User: A phenylalanine lies among the strands of the site this nanobody is modelled against, on a DUF3873 domain-containing protein from Bacteroidota.

Target: MATRMTINGVSTCTEAGTEKYEKFQTGIGRRRRTLVQYDYRHTDGELFSCVKPTLDECRAARDKWLTAKEGKEDKR

Starting nanobody: QLQLVESGGGLVQAGGSMRLSCAASGSISGYPMGWHRQAPGKQRELVAAIIRHNTYYDDSVKGRFTISRDNTKNTVYLQMNSLKVEDTAVYYCARESNTDYGPDYWGQGTQVTVSS

Here is the predicted structure of the unmutated complex.
């Protein structure tokens, strides 16, 4: 089944300041593992997206992305 | 019933490049897609996945392999650069699933052999 996070190629994470994520299983037998599809809609309307093995890793990547954005905005 | 057919495998020298293709018999739009590999005597393991436009790579292939997709052609690609002998395996295309059961369709695989 297709993930619930995408409709017509576009993220369903539309509300500013919110995140959406969905776990899925991949692999076979003992090598089966979880990946997390993660979207975060920042308060300025930009979308951050990633795929990581855990939600904590997704949120860490989001926080790094936010820090980079804040650095750019502080230059004004 | 979806069929996945891999192609592009073969023999290549270490340091070389190769591109694998996975043709799907129906729409793969909206589905996570993955490449897996199985080396002789080892378990099948995930190599790369693509969901929408976001990608995930196993650490052993980061910076060397690139997964991509063309939804209008129902095709997934794996570009493999800087190949190493340890990349020798049968490579399988899979349609991943949001269920607890893992991928719901697998291809039959294509052999990639990297010689020193």
């Amino acid at each position: 089944m297709a993930t619930r996070m995408t409709i017509n190629g576009v993220s369903t994470c539309t509300e500013a300041g919110t995140e959406k994520y969905e776990k899925f299983q991949t692999g076979i037998g003992r090598r089966r593992r979880t990946l997390v599809q993660y979207d975060y809609r920042h308060t300025d309307g930009e979308l951050f997206s990633c795929v990581k093995p855990t939600l904590d890793e997704c949120r860490a990547a989001r926080d790094k992305w936010l820090t980079a954005k804040e650095g750019k905005e502080d230059k004004r | 019933q979806l069929q996945l057919v891999e192609s592009g495998g073969g023999l290549v020298q270490a340091g070389g490049s190769m591109r694998l293709s996975c043709a799907a018999s129906g729409s793969i739009s909206g589905y996570p897609m993955g490449w897996h590999r199985q080396a002789p005597g080892k378990q099948r393991e995930l190599v790369a996945a693509i969901i929408r436009h976001n990608t995930y790579y196993d650490d052993s292939v980061k910076g060397r392999f690139t997964i991509s997709r063309d939804n209008t052609k129902n095709t997934v690609y794996l570009q493999m650069n800087s190949l190493k002998v340890e990349d020798t395996a049968v490579y399988y295309c899979a349609r991943e699933s949001n269920t607890d059961y893992g991928p719901d369709y697998w291809g039959q695989g294509t052999q990639v052999t990297v010689s020193s």

How should I read the comparisons?

Model: Every structure and binding effect here comes from computation, not measurement. Each step is compared with the parent, the best design so far. Numbering runs sequentially along each chain, not by an antibody scheme, and residues are the binder's unless marked as the target's.

User: Take R52L/S97K/Y101M. In CDR2, R52 salt-bridges target D39 and hydrogen-bonds to target T6 and S49; S97 and Y101 in CDR3 only graze the target. Should these swaps go into affinity maturation?

Model: No; they are predicted to undermine binding, so the parent stays. The variant has no reliable placement. Leucine cannot replace arginine's charge or hydrogen bonds, a plausible cause, though three residues change together.

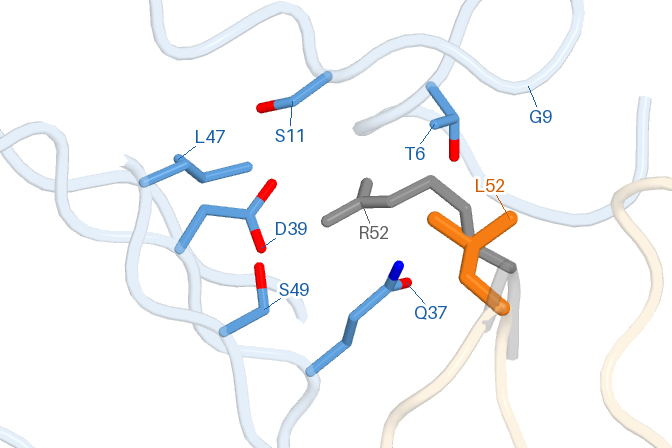
R52L near target T6, D39 and S49, with the old side chain gray, the new one orange and target residues blue. Each close-up shows one of several predicted models, with close polar atoms joined by dashes; the text follows the consensus of the predictions, so the two can differ.

User: In CDR3, P103 rests on target T26 and G27, and D104 brushes target M1. Is P103L/D104L a stronger or weaker predicted binder than the parent?

Model: A far weaker one in the predictions, and it is dropped. No dependable pose emerges. Proline may hold the end of CDR3 in shape, but losing the aspartate could also matter.

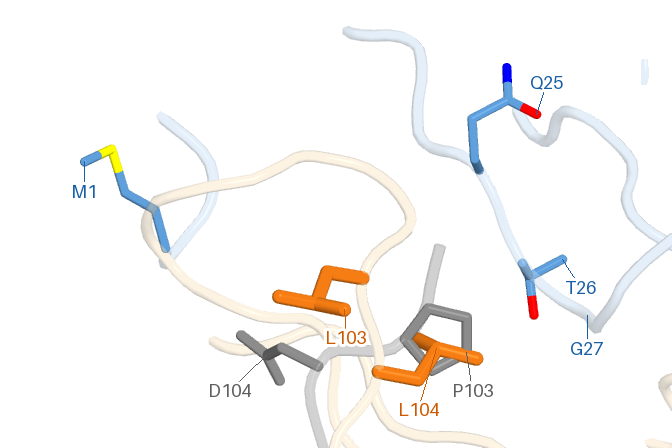
P103L/D104L overlaid on the parent's pose, beside target M1, T26 and G27.

User: In CDR3, E96 lies against target F24 and T26, hydrogen-bonding to the latter, while D100 skims target Q25 and R32. Is predicted binding worse or better with E96W/D100Y?

Model: Better, as computed, and this becomes the parent. W96 covers target F24 and T26 and bonds to the target's Q25 backbone, while Y100 hardly makes contact. T99 gains target E22 and F24, and L46 replaces H36 against target T26. A broad indole probably suits this aromatic patch better than a carboxylate, though neither swap is tested alone.

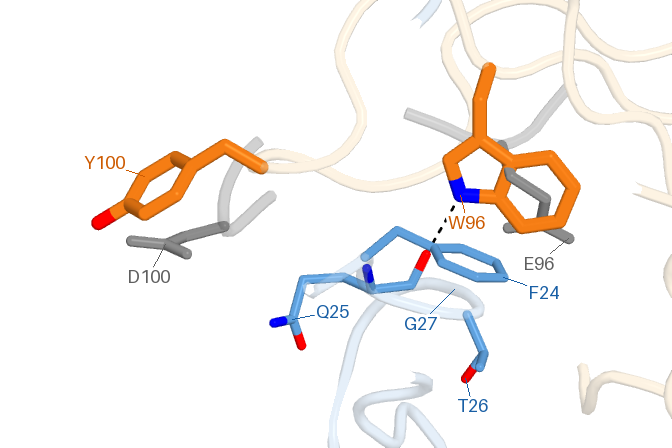
E96W/D100Y with target F24, Q25 and T26.

User: G30 and Y31 in CDR1 sit by target A2, and R52 bonds to target M5, T6, D39 and S49. Does G30I/Y31Q/R52Y push modelled affinity up or down?

Model: Down, in the model, so the parent stands. I30 meets target M1, which Q31 only grazes, and Y52 lies on target T3 and T6. The pose shifts: H53 reaches target D39, but E45 loses its salt bridge to target R31. Losing arginine's polar network is a likely cost.

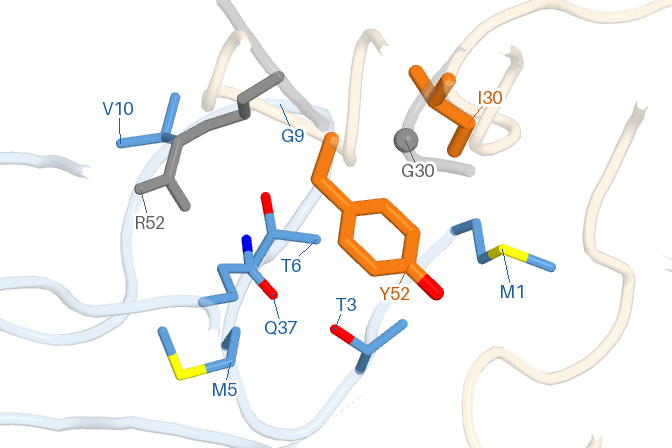
R52Y and G30I with target M1, T3 and T6.

User: In CDR2, I51 nestles against target F24, Q37 and V51, while D58 has no lasting contact; G30 skims target A2 and T3. Should G30H/I51L/D58K go forward?

Model: No; it is predicted to undermine binding severely. The complex is too uncertain to read contacts from. Leucine's different branching might fit poorly, but the lost glycine or the charge reversal could equally be responsible.

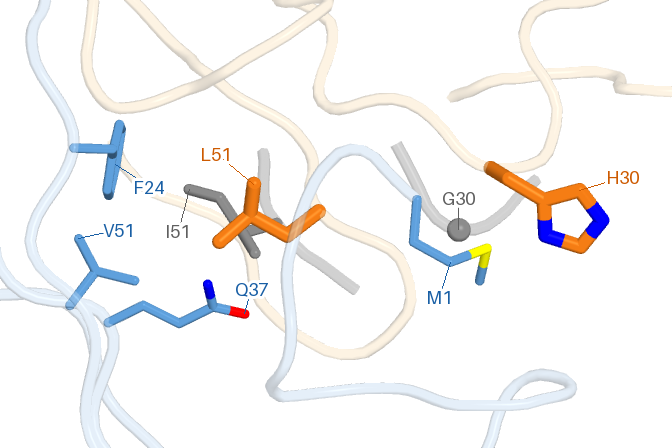
I51L and G30H with target M1, F24, Q37 and V51.

User: P32 in CDR1 touches target T3, and S97 just reaches target A2. Which describes P32I/S97T in the predictions, stronger or weaker?

Model: A stronger predicted binder, and the new parent. I32 settles against target F24, T97 makes no steady contact, and T99 adds packing against target E22. Hydrophobic contact with the phenylalanine may help, although the two swaps cannot be separated.

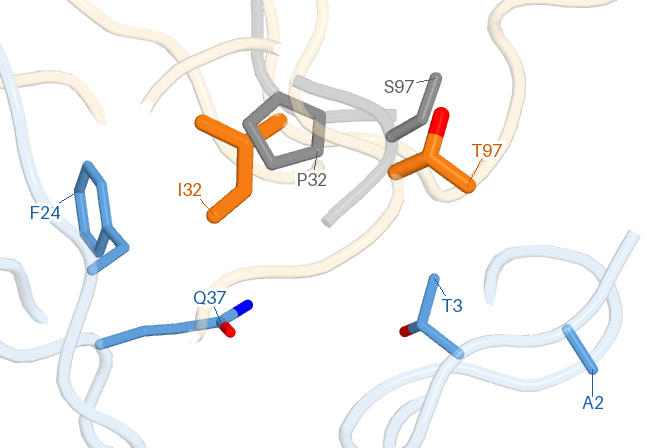
P32I/S97T with target A2, T3 and F24.

User: Within CDR1, S27 has no regular partner, S29 grazes target M1 and G9, and I32 contacts target F24. Is computed binding worse or better with S27W/S29T/I32Y?

Model: Neither; it is predicted to be about unchanged, and the parent stays. Y32 keeps target F24, adds target Q37 and hydrogen-bonds to target E22, while W27 and T29 touch little or nothing. Those gains may be offset, since I51 loses target V51 and N54 trades its bond with target S49 for one with target Q37.

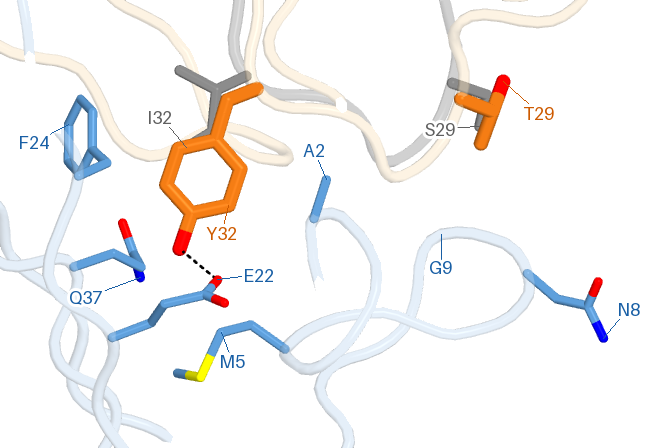
I32Y and S29T with target G9, E22, F24 and Q37.

User: T99 in CDR3 hydrogen-bonds to the target's E22 and K23 backbone and leans on its F24; Y100 brushes target Q25. Would you expect T99E/Y100N to move affinity up or down?

Model: Down, by prediction, so it is set aside. E99 touches only target T3, and N100 remains peripheral. A carboxylate is probably unwelcome beside the target's acidic E22.

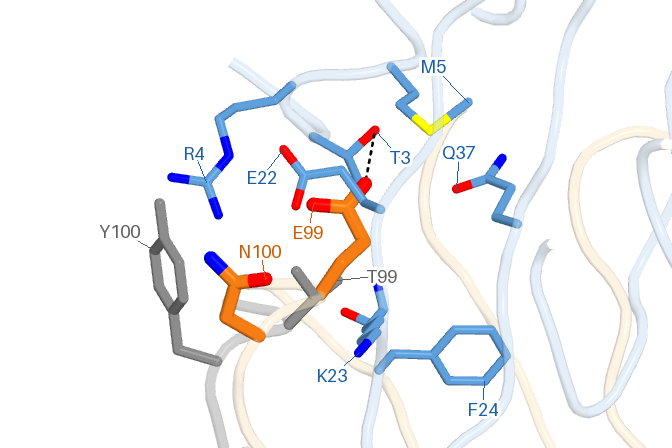
T99E/Y100N with target T3, E22, K23 and F24.

User: S29 lightly touches target M1 and G9, as P103 does target Q25. Does S29H/P103F belong in the maturation round?

Model: No; predicted binding falls sharply, with no trustworthy pose. Such faint original contacts don't explain that. Both variants replacing P103 fare badly, which suggests a role in loop shape without isolating it.

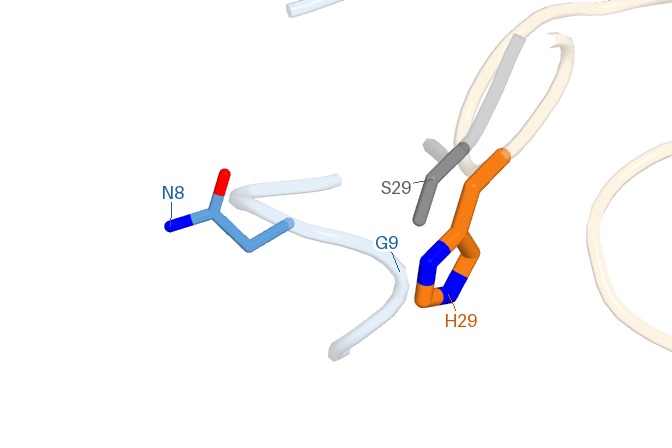
S29H beside target N8 and G9.

User: I51 contacts target F24, Q37 and V51, and T99 engages target E22, K23 and F24. Is I51F/T99Y modelled as stronger or weaker than the parent?

Model: Much weaker, as modelled, and it is not kept. F51 exchanges target F24 for target M5. Y99 lies on the target's E22 and F24 and bonds to its Q25 backbone, but loses threonine's hydrogen bonds. Two added rings may crowd these strands.

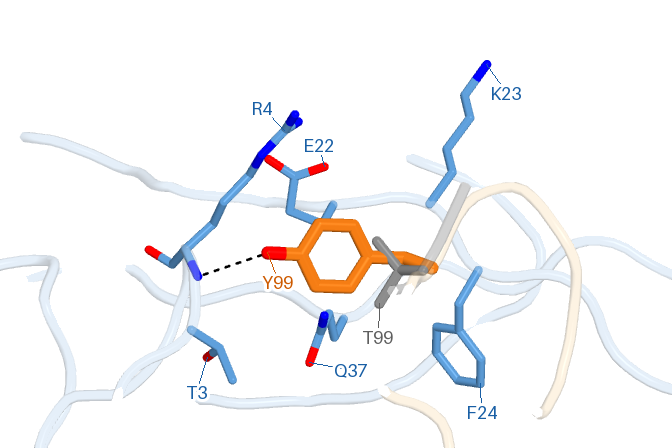
T99Y with target E22, K23 and F24.

User: Y31 rests on target M1 and T3, and T99 has those same partners. Is predicted binding worse or better with Y31L/T99N?

Model: Neither; it is computed to be similar, so the parent remains. L31 keeps target M1. N99 retains target F24 and the hydrogen bond to target E22, though not the one to target K23. A compact, neutral hydrogen-bond donor seems adequate here.

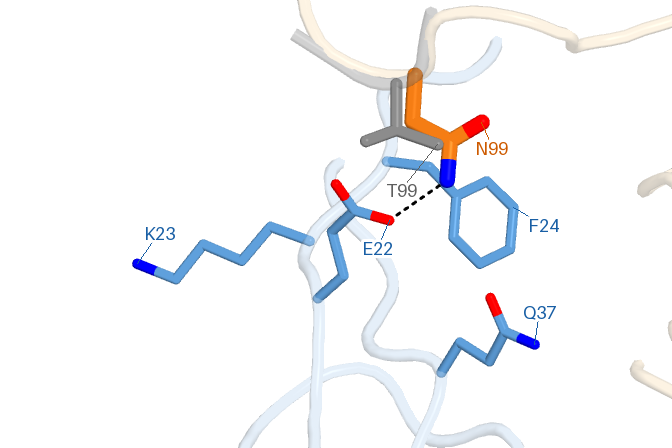
T99N with target E22, K23 and F24.

User: I32 touches target F24, R52 holds its network around target D39, and Y56 in CDR2 covers target L35, V51 and P53. What is your view of I32L/R52Y/Y56M: expected affinity up or down?

Model: Far down, the predictions say, and the parent is retained. No convincing arrangement is found. Every variant lacking R52 has lost ground, which points toward its salt bridge and hydrogen bonds, though other swaps always accompany it.

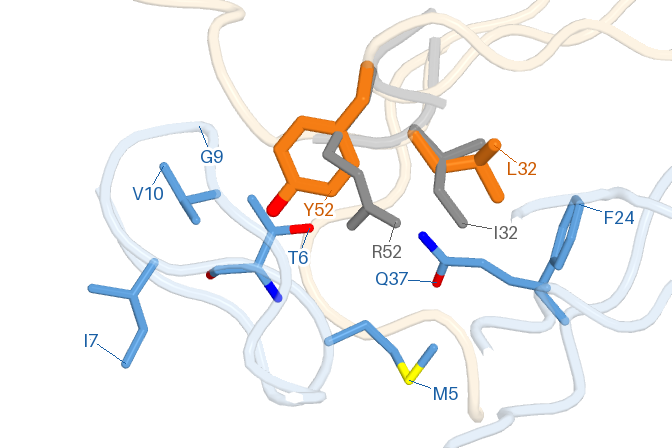
R52Y and I32L overlaid on the parent's pose, near target M5, T6 and F24.

User: I51 meets target F24, Q37 and V51, N54 in CDR2 bonds to the target's S49 backbone, and T97 has no steady partner. Should I51V/N54A/T97S go into maturation?

Model: Yes; it is predicted to boost binding and becomes the parent. The binder's V51 keeps target Q37 and V51, and A54 fits against target S49 and C50. S29 gains a bond to the target's G9 backbone, and R52 adds target V10. Smaller side chains may let CDR2 seat more comfortably, though no single swap can take the credit.

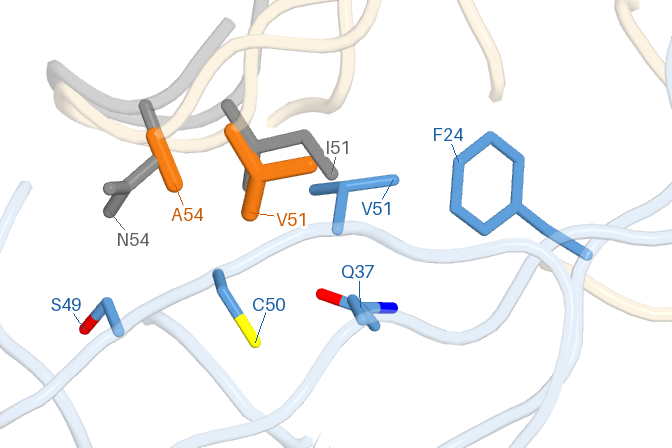
N54A and I51V with target Q37, S49, C50 and V51.

User: I32 still leans on target F24, while S97 makes no lasting contact. Is I32P/S97A a stronger or weaker binder in the model?

Model: Neither; it is predicted to bind equivalently, and the parent stays. P32 only grazes target Q37, and A97 has no steady partner. Y31 picks up target M1 and T3, and L46 target L35, perhaps compensating. Isoleucine at 32 therefore looks dispensable in this background.

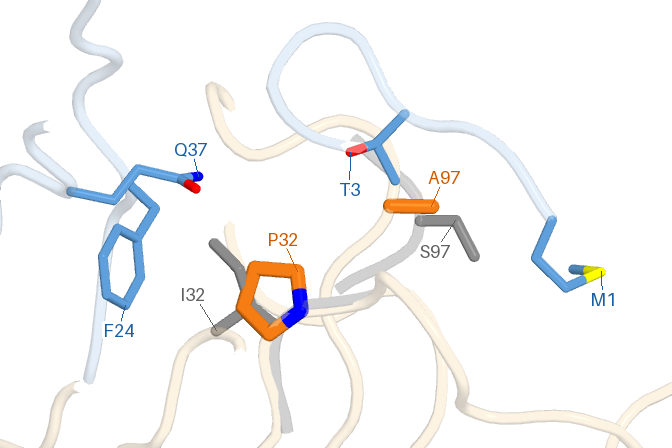
I32P/S97A with target M1, T3, F24 and Q37.

User: G30 skims target T6, S97 lacks a partner, and T99 engages target E22, K23 and F24. Is modelled binding worse or better with G30Y/S97D/T99S?

Model: Worse, by prediction, so these are left out. Y30 spreads over target M1, T6, N8 and G9, D97 stays unengaged, and S99 keeps target E22 and F24 but not K23. The bonds from S29 to target G9 and from R52 to target S49 disappear, so the bulky tyrosine may disturb nearby contacts.

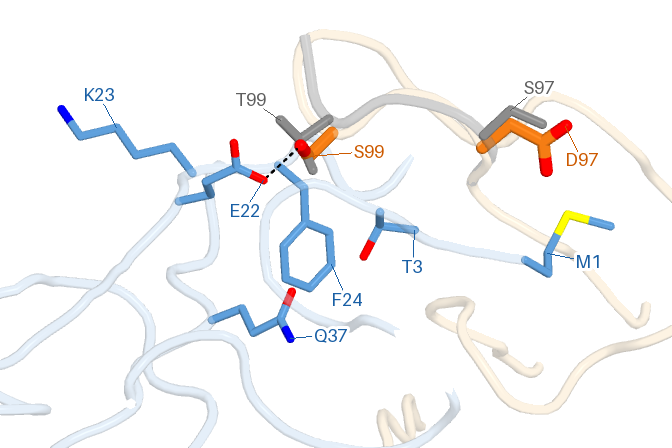
T99S and S97D with target E22, K23 and F24.

User: The binder's V51 sits against target Q37 and V51, and Y56 against target L35, V51 and P53. Does V51Q/Y56M push predicted affinity up or down?

Model: Down, as computed, leaving the parent in place. Q51 hydrogen-bonds to target Q37 but loses target V51, while M56 keeps tyrosine's three partners. This largely nonpolar patch probably prefers valine and a flat ring to an amide and a flexible chain.

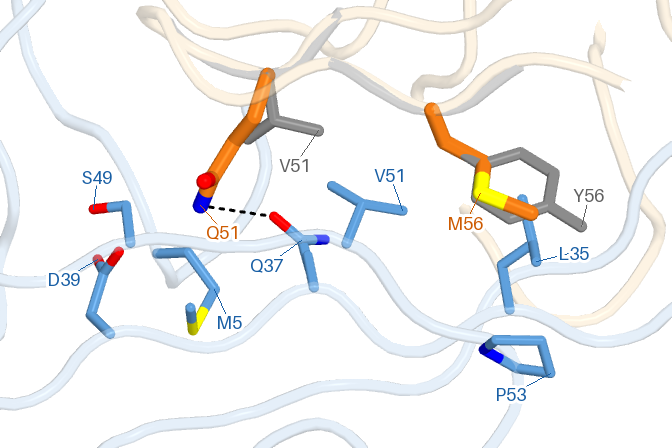
V51Q/Y56M with target L35, Q37, V51 and P53.

User: I32 contacts target F24, S97 nothing consistently, and Y101 just brushes target Q25. Should I32L/S97G/Y101F be carried forward?

Model: No; it is expected to weaken binding. The new residues keep much the same contacts, so those don't explain it. Elsewhere, S29 and R52 lose bonds to the target's G9 and M5 backbones. Glycine might loosen CDR3, or leucine might reposition CDR1.

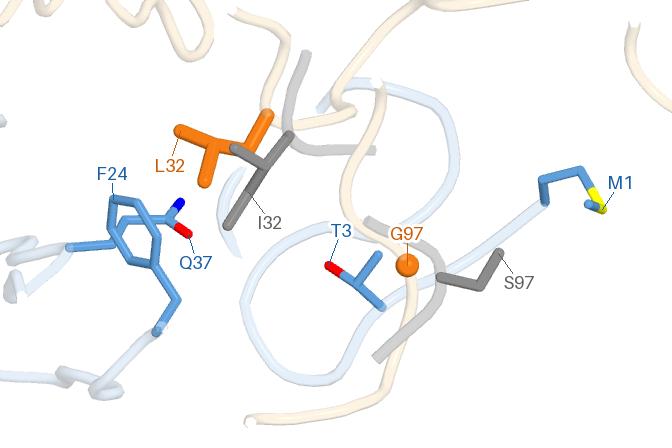
I32L and S97G with target T3, F24 and Q37.

User: Which design comes out best overall?

Model: The one carrying P32I/I51V/N54A/E96W/D100Y, with position 97 back at serine. It is predicted to bind far better than the start, and its interface is modelled with confidence.

Best design: QLQLVESGGGLVQAGGSMRLSCAASGSISGYIMGWHRQAPGKQRELVAAIVRHATYYDDSVKGRFTISRDNTKNTVYLQMNSLKVEDTAVYYCARWSNTYYGPDYWGQGTQVTVSS

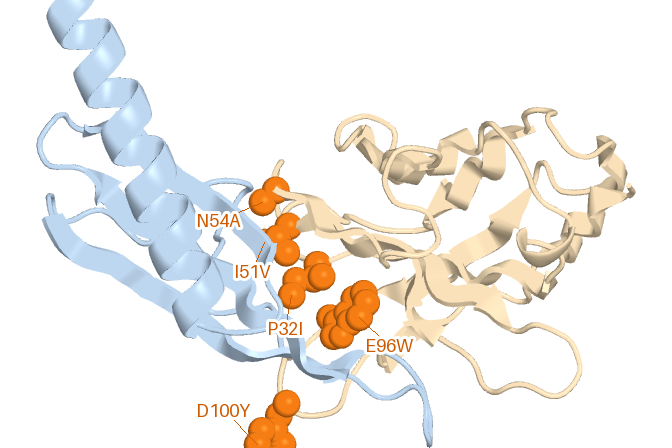
The whole final complex, with the target pale blue, the binder pale orange and side chains that differ from the start as orange spheres.

User: What does this target want from a binder?

Model: The predictions favor arginine at 52, pairing with target D39 and hydrogen-bonding around it. Near target F24, they favor tryptophan at 96 and a compact, neutral donor at 99, threonine or asparagine, facing target E22. Position 32 is more permissive: isoleucine serves, but variants with tyrosine or proline can match it.

Along the target's S49 to P53 stretch, the preferred set is valine at 51, alanine at 54 and tyrosine at 56. The framework takes part too, with Q43 through L46 lying along target T26 to R31, and E45 salt-bridging that arginine.

Because the swaps come in groups, the cautions are inferences. The predictions argue against replacing R52 or P103, enlarging G30, putting a ring or an amide at 51, and placing an acid or a ring at 99.